Mutations in a minibinder directed at an HNH endonuclease family protein

The binder covered a largely hydrophobic surface of an HNH endonuclease family protein from Paracoccus pantotrophus, formed by short strands, neighboring loops and helices, including one near the C terminus. All structures were computed, and every effect described here rests on a model's assessment of the interface, without measurement.

The target sequence was: MLDIANTTLEHIYPQKLDAKDRVAELEPVKHALGNLTILGPGENDAAANKSFPDKRKAFEESNLRINRQIAKNMTWTKADVDKRTGLLAEIAEKIFVP

The 79-residue starting binder was: LPESRAAIVARLEAYLEASRPEGLRELRRDPAARRFLRRALRRLLRGEIENEEDRESAALVVRFIASPVEYVLDDDDDD

Here is the predicted structure of the unmutated complex.
């Protein structure tokens, strides 16, 4: 069931990672729009604080198309975050401006 | 018109619970709600999430962005 109002904020590159899993180029952009998505009820446990390869599986199975689009990426890089930030900002400006 | 954050958030949540095209139409008629979302968007473009209010605002921004994607596919989506 598609219920966008009943969703929680999720970081694609997680806020909390063990030091061995941190990616230096992603840390400065972890709160950027392109690193954010939403998860429906029951999906947040599957995604949790997993690194992208594992989190990708939760996105692939998501009820939300926006998440299944994320899952098409095999890796998650700063370039991916920057590209998605631009794409999402374009959508947002069309909605938020008359 | 000085509206509280709670009032604006409540209206935004109601718009998201409406049917998809109707919620977006209501947002188009609500300049204060759009200003709220634009401010939140600018903070996210700077990567600023510092507290629970920021997290709430960020979630609202992403929910409204996701709404058109969920109901209108890109032409390059072959699946």
């Amino acid at each position: 069931m598609l219920d966008i109002a009943n969703t929680t904020l999720e970081h694609i590159y997680p806020q909390k990672l063990d030091a061995k899993d941190r990616v230096a180029e992603l840390e400065p952009v972890k709160h950027a729009l392109g690193n954010l998505t939403i998860l429906g009820p029951g999906e947040n446990d599957a995604a949790a604080n997993k690194s992208f390869p594992d989190k990708r599986k939760a996105f692939e199975e998501s009820n939300l198309r926006i998440n299944r689009q994320i899952a098409k990426n095999m890796t998650w890089t700063k370039a991916d975050v920057d590209k998605r930030t631009g794409l999402l900002a374009e959508i947002a400006e069309k909605i938020f401006v008359p | 018109l000085p509206e509280s954050r709670a009032a604006i958030v409540a209206r935004l949540e109601a718009y998201l619970e409406a049917s998809r095209p109707e919620g977006l139409r209501e947002l188009r008629r609500d300049p204060a709600a759009r200003r709220f979302l634009r401010r939140a968007l600018r903070r996210l473009l700077r990567g600023e999430i510092e507290n629970e209010e920021d997290r709430e605002s960020a979630a609202l921004v992403v929910r409204f962005i996701a709404s058109p994607v969920e109901y209108v596919l890109d032409d390059d989506d072959d699946d």

The binder's third and fourth helices made most of the contacts, reaching the target's Phe96, its strand residues Leu9 and Ile38, and its Arg65. Every mutation was made in the binder, and each mutant was built on and compared with the current lead, initially the starting design.

The first mutant changed glutamate 17 to glutamine, alanine 58 to isoleucine, alanine 59 to leucine and leucine 73 to isoleucine. The glutamate grazed target Ala5, both alanines lay against target Leu9, and the leucine met target Arg65. The model expected binding to fall sharply. The binder shifted, bringing its Ile58 to target Ile95 and its Leu59 to target Ile4 and Ile38, perhaps because larger side chains did not fit beside that strand.

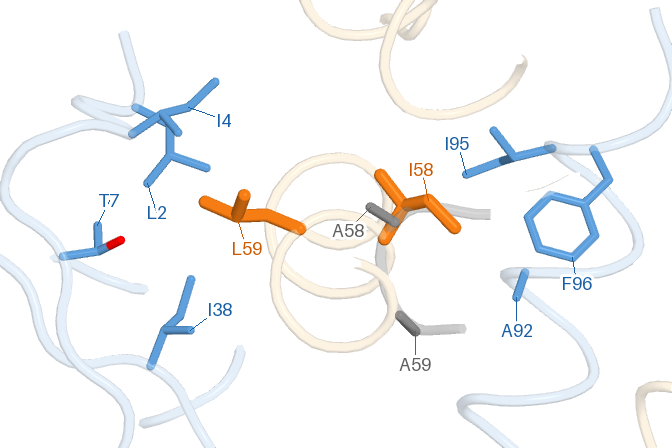
Alanine 58 to isoleucine and alanine 59 to leucine near target Ile4, Ile38 and Ile95, with the old binder laid onto the new pose (old side chains gray, new orange, target blue). The close-ups each come from a single predicted structure, whose polar contacts are dashed; some don't hold up in repeat predictions, and the text doesn't count them.

Next came serine 57 to alanine, at a position without steady contact, and proline 68 to tyrosine, where the proline touched target Ile95. Tighter binding was predicted. The tyrosine reached both Ile91 and Ile95 of the target, so its ring probably covered more of that hydrophobic helix face, although neither mutation was tested alone. Both passed into the current lead.

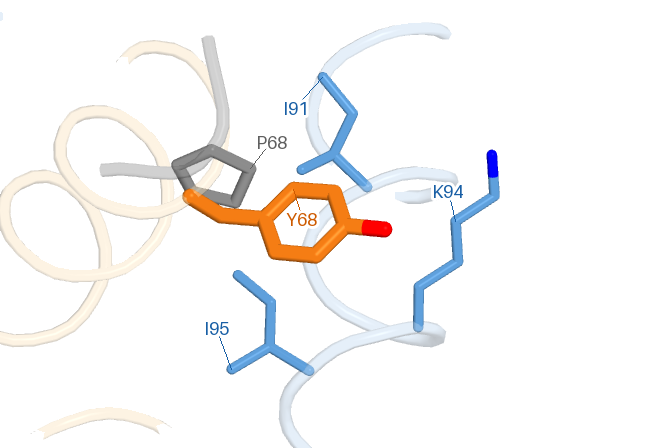
Proline 68 to tyrosine beside target Ile91, Lys94 and Ile95.

Another mutant combined arginine 20 to isoleucine, arginine 34 to isoleucine, arginine 63 to leucine and isoleucine 65 to threonine. Binder Arg20 skimmed the target's N terminus, Arg34 and Arg63 hydrogen-bonded to target Phe96 and Thr7 respectively, and Ile65 rested on target Leu88, Ile91 and Ala92. Modelled engagement was severely impaired, and no reliable pose emerged. Removing hydrogen-bond donors while making a hydrophobic contact polar was a plausible cause.

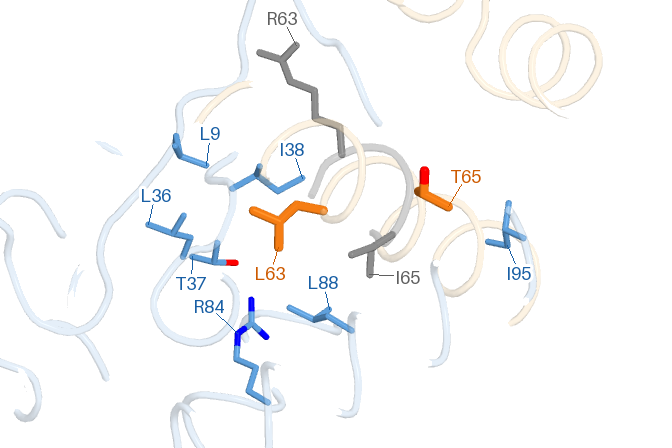
Arginine 63 to leucine and isoleucine 65 to threonine, with target Ile38, Leu88 and Ile95.

Arginine 34 to tyrosine, leucine 44 to alanine, glutamate 70 to lysine and aspartate 78 to glycine followed. The first three positions contacted target Phe96, Leu33 and Arg65 respectively, while the aspartate had no steady partner. Binding was expected to hold. The tyrosine and alanine kept their hydrogen bonds to the target backbone. The lysine lost the glutamate's salt bridge, possibly offset by a new one between binder Arg38 and target Glu93.

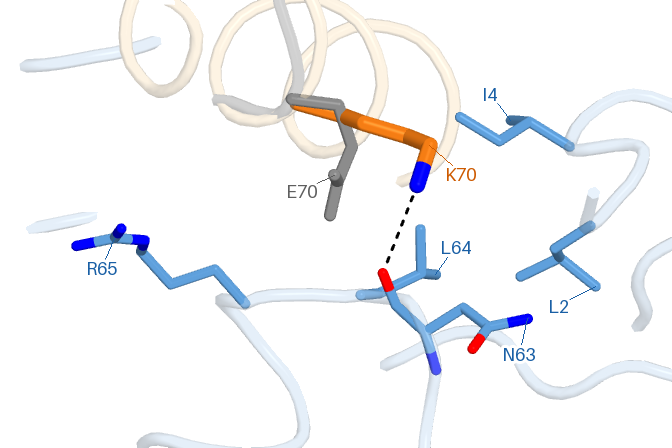
Glutamate 70 to lysine near target Leu64 and Arg65.

The next mutant carried glutamate 13 to lysine, arginine 20 to glycine, leucine 24 to glycine and tyrosine 68 to proline. Only the tyrosine had substantial contacts, with target Ile91 and Ile95. The prediction was looser binding. The proline no longer reached target Ile91, consistent with a role for the ring, though the glycines may also have loosened the binder's second helix.

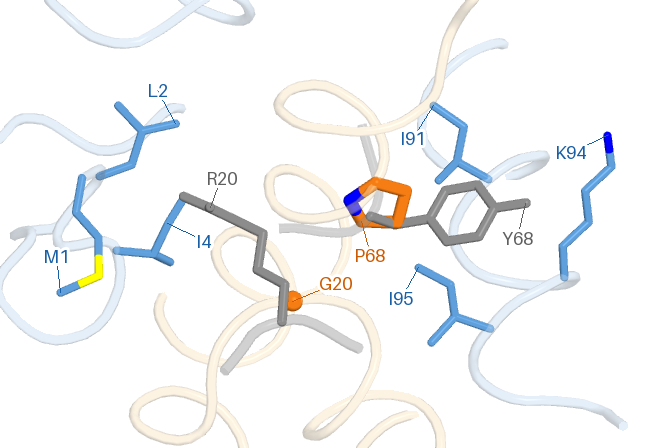
Tyrosine 68 to proline and arginine 20 to glycine, with target Leu2, Ile91 and Ile95.

Isoleucine 49 to valine, valine 61 to leucine, alanine 66 to valine and tyrosine 68 to phenylalanine were made together. In order, the old residues touched the target at His31 and Leu36, at Phe96, at Ile66, and at Ile91 and Ile95. Engagement was predicted to be greatly impaired. Binder Val49 lost target Leu36, Val66 added target Ile38 and Leu64, and the other two kept their partners. Crowding at position 66 was conceivable, but the contacts did not explain so large a loss.

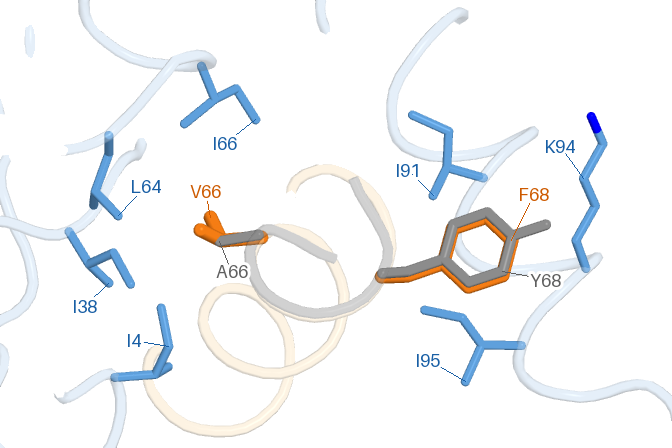
Alanine 66 to valine and tyrosine 68 to phenylalanine, with target Ile38, Ile66, Ile91 and Ile95.

A further mutant changed leucine 41 to tryptophan, arginine 63 to glutamate, isoleucine 65 to proline and leucine 73 to valine, whose target partners included Ala92, Thr7, Leu88 and Arg65 respectively. The model expected binding to fall steeply and could not place the binder with confidence. Proline within a helix, charge reversal and a bulky tryptophan could each have been responsible.

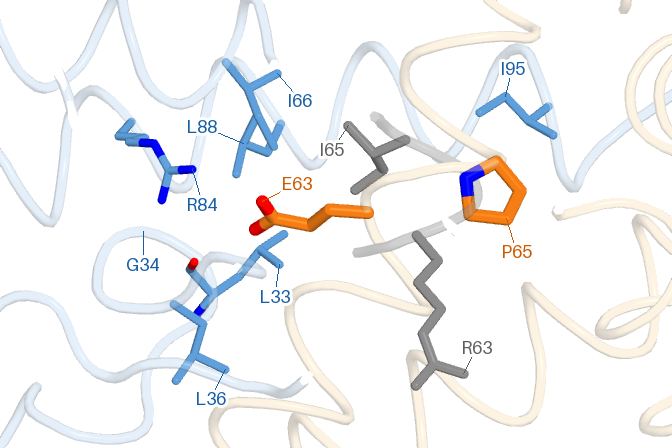
Arginine 63 to glutamate and isoleucine 65 to proline, laid onto the earlier pose near target Leu36 and Leu88.

Leucine 16 to alanine, leucine 27 to phenylalanine, leucine 44 to glutamine and alanine 58 to isoleucine came next. The first position brushed target Ile4 and Ala5, and the others lay on target Phe96, Leu33 and Leu9 respectively. Looser binding was computed. The glutamine hydrogen-bonded to the backbone of target His31 and Leu33, and the phenylalanine added target Ile95. Isoleucine 58 again lost target Leu9, suggesting that this site suited a small residue.

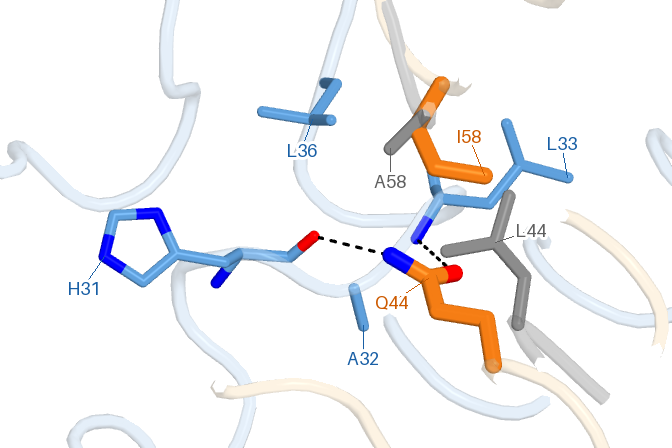
Leucine 44 to glutamine and alanine 58 to isoleucine near target His31, Leu33 and Leu36, with the old binder laid onto the new pose.

Arginine 34 to tyrosine was then paired with leucine 41 to isoleucine. The arginine bonded to the backbone of target Phe96, and the leucine touched target Ala92. Predicted engagement was impaired. Both new residues met target Phe96, but its backbone lost hydrogen bonds from binder positions 34 and 38. Since the tyrosine had been tolerated in another combination, suspicion fell on the isoleucine, whose branching near the backbone suits helices less well.

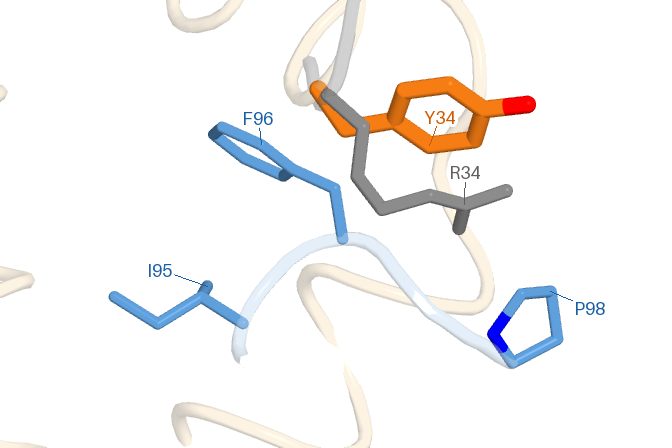
Arginine 34 to tyrosine beside target Phe96 and Pro98.

Isoleucine 65 to valine and leucine 73 to lysine altered residues facing the target's Leu88, Ile91 and Ala92, and its Arg65, respectively. The model expected binding to hold. The valine lost only target Leu88 and the lysine still lay along target Arg65, so a slightly smaller hydrophobic residue apparently sufficed at position 65.

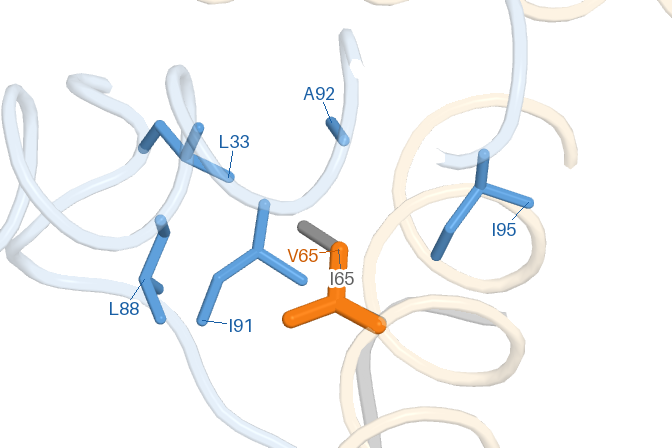
Isoleucine 65 to valine near target Leu88, Ile91 and Ala92.

Leucine 45 to arginine and valine 62 to arginine replaced a residue grazing target Thr85 and Ala89 and one seated on target Thr37 and Ile38. Much looser binding was predicted. Binder Arg45 met target Ala89, while Arg62 hydrogen-bonded to target Leu36 and Thr37 but approached target Arg84. Charge repulsion and lost hydrophobic packing probably outweighed the new bonds.

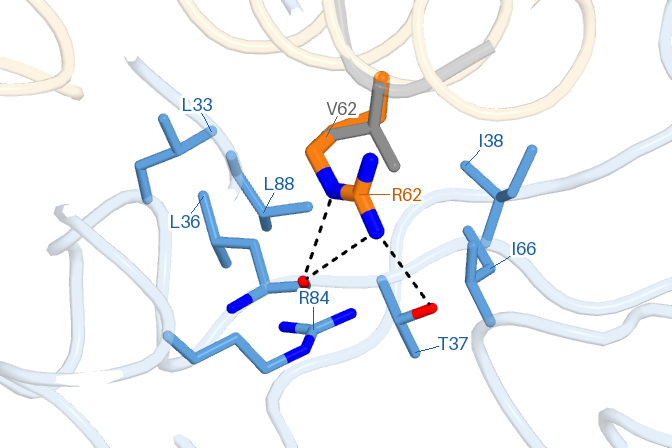
Valine 62 to arginine among target Leu36, Thr37, Ile38 and Arg84.

Arginine 34, leucine 41 and alanine 59 were each changed to histidine, together with arginine 63 to glycine. Their target partners included Phe96, Ala92, Leu9 and Thr7 respectively. Engagement was expected to be impaired. Binder His34 bonded to the backbone of target Ile95 and Phe96, and His59 took over the bonds to target Thr7. However, the glycine scarcely reached target Ile4 and Ile38, and binder Arg38 left target Phe96, losses that may have dominated.

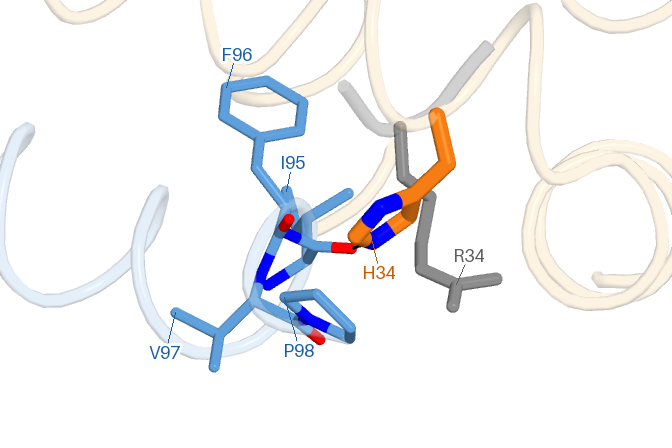
Arginine 34 to histidine beside target Ile95, Phe96, Val97 and Pro98.

Leucine 27 to methionine and isoleucine 49 to phenylalanine changed residues touching the target's Phe96, and its His31 and Leu36, respectively. The model expected binding to hold. The methionine kept its partner, while the phenylalanine exchanged target Leu36 for Leu9 and His11, apparently an even trade.

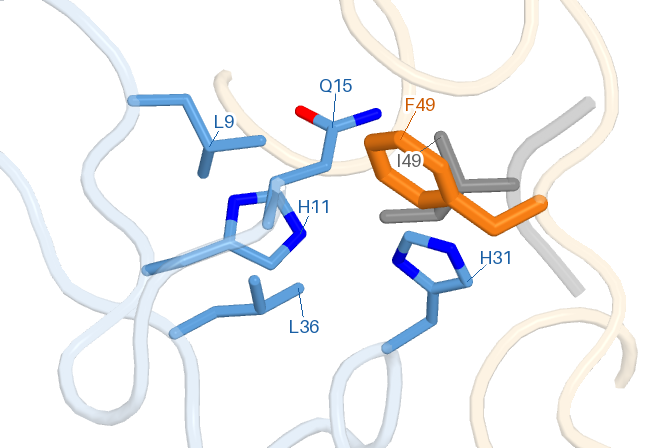
Isoleucine 49 to phenylalanine near target Leu9, His11 and His31.

Leucine 16 to arginine and aspartate 78 to glutamate affected a residue brushing target Ile4 and Ala5 and one without steady contact. Looser binding was predicted. The arginine settled against target Ala5, and binder Arg20 gained a salt bridge to target Asp3. These contacts left the decline unexplained, though the leucine may have supported the binder's own fold.

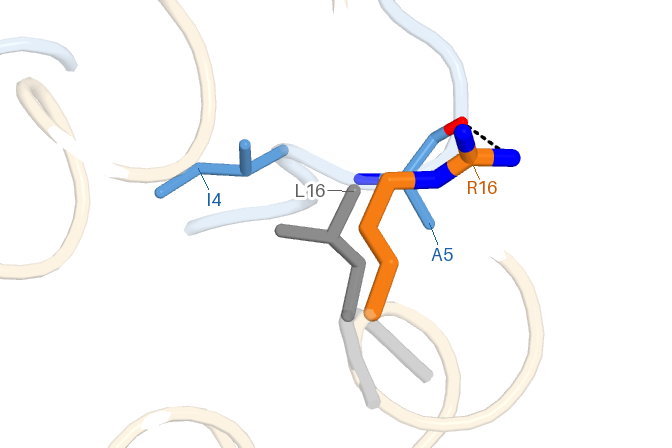
Leucine 16 to arginine near target Ile4 and Ala5.

Arginine 20 to proline and leucine 73 to histidine were combined with aspartates 75 and 76 to glycine. The arginine skimmed the target's N terminus, the leucine rested on target Arg65, and neither aspartate had a steady partner. Modelled engagement was enhanced. The histidine added a hydrogen bond to target Arg65, and binder Arg55 met target Leu9. The polar contact may have helped, but no mutation was isolated, and all four entered the current lead.

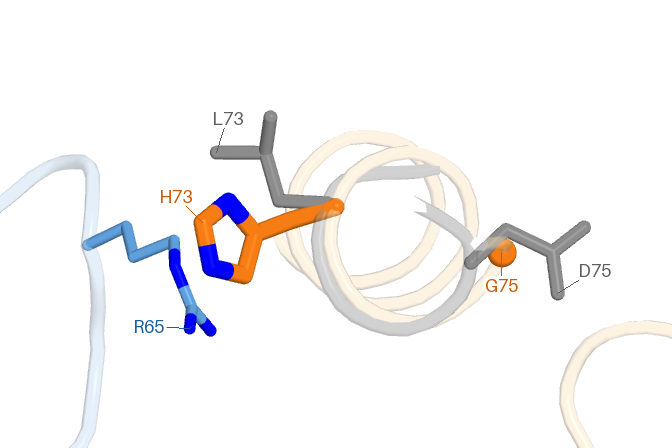
Leucine 73 to histidine and aspartate 75 to glycine beside target Arg65.

Leucine 44 to valine and tyrosine 68 to phenylalanine followed. The leucine touched target Leu33 and Leu36 and made a backbone hydrogen bond to the former, while the tyrosine covered target Ile91, Lys94 and Ile95. Binding was expected to hold. The valine retained only its packing on target Leu33, and the phenylalanine kept both isoleucines, suggesting that the tyrosine's hydroxyl was dispensable.

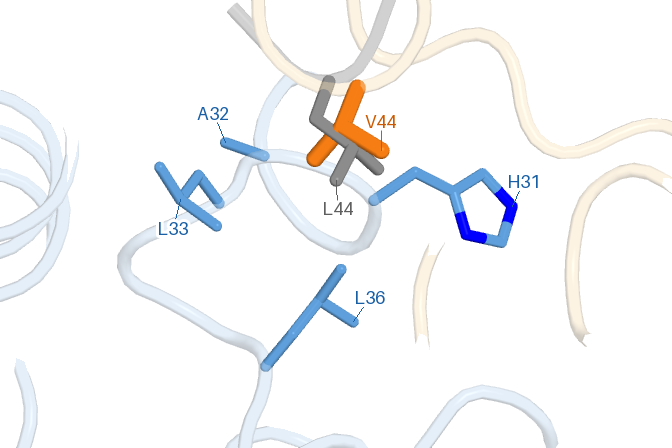
Leucine 44 to valine near target Leu33 and Leu36.

Glutamate 13 to lysine, serine 19 to glycine, serine 67 to alanine and histidine 73 to aspartate were also combined. Binder Ser67 grazed target Ile4, but only the histidine, bonded to target Arg65, had a firm partner. Steady binding was predicted. The aspartate formed a salt bridge with the same arginine, probably replacing one polar interaction with a comparable one.

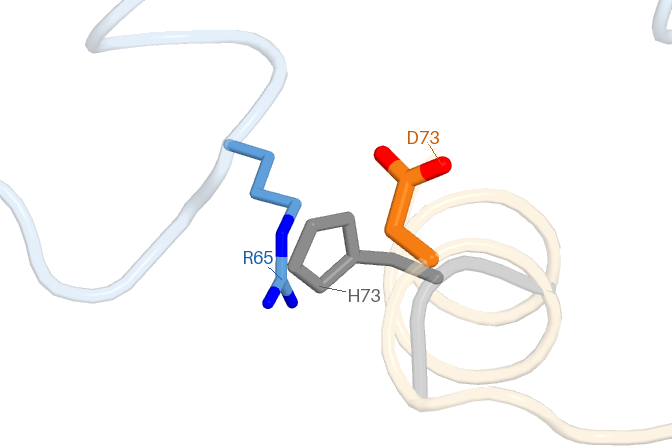
Histidine 73 to aspartate beside target Arg65.

The best design overall therefore carried arginine 20 to proline, serine 57 to alanine, proline 68 to tyrosine, leucine 73 to histidine and aspartates 75 and 76 to glycine. Its interface was modelled confidently, and it was predicted to bind better than the starting design.

Its sequence was: LPESRAAIVARLEAYLEASPPEGLRELRRDPAARRFLRRALRRLLRGEIENEEDREAAALVVRFIASYVEYVHDGGDDD

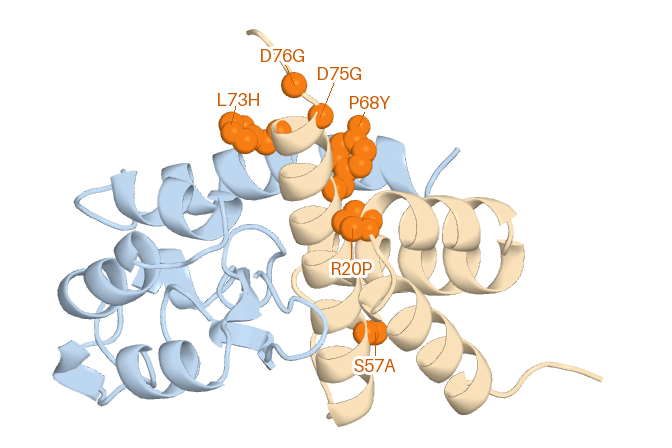
The final complex, with the target pale blue, the binder pale orange and side chains differing from the start as orange spheres.

Taken together, the predictions favored a hydrophobic center with polar edges, although combined mutations left individual assignments tentative. Against the target's C-terminal helix, they favored binder Leu41, isoleucine or valine at 65 and an aromatic ring at 68, with Leu37, Arg38, Val61 and Phe64 surrounding target Phe96. Along the target's strands, they favored alanines at binder positions 58 and 59, valine at 62, and Arg63 bonding to target Thr7. Target Arg65 accepted varied partners, with histidine or aspartate at binder position 73 supplying a polar contact. The predictions argued against bulk beside target Leu9, positive charge near target Arg84, a polar residue or proline at binder position 65, and replacement of binder Leu16, Leu41 or Arg63.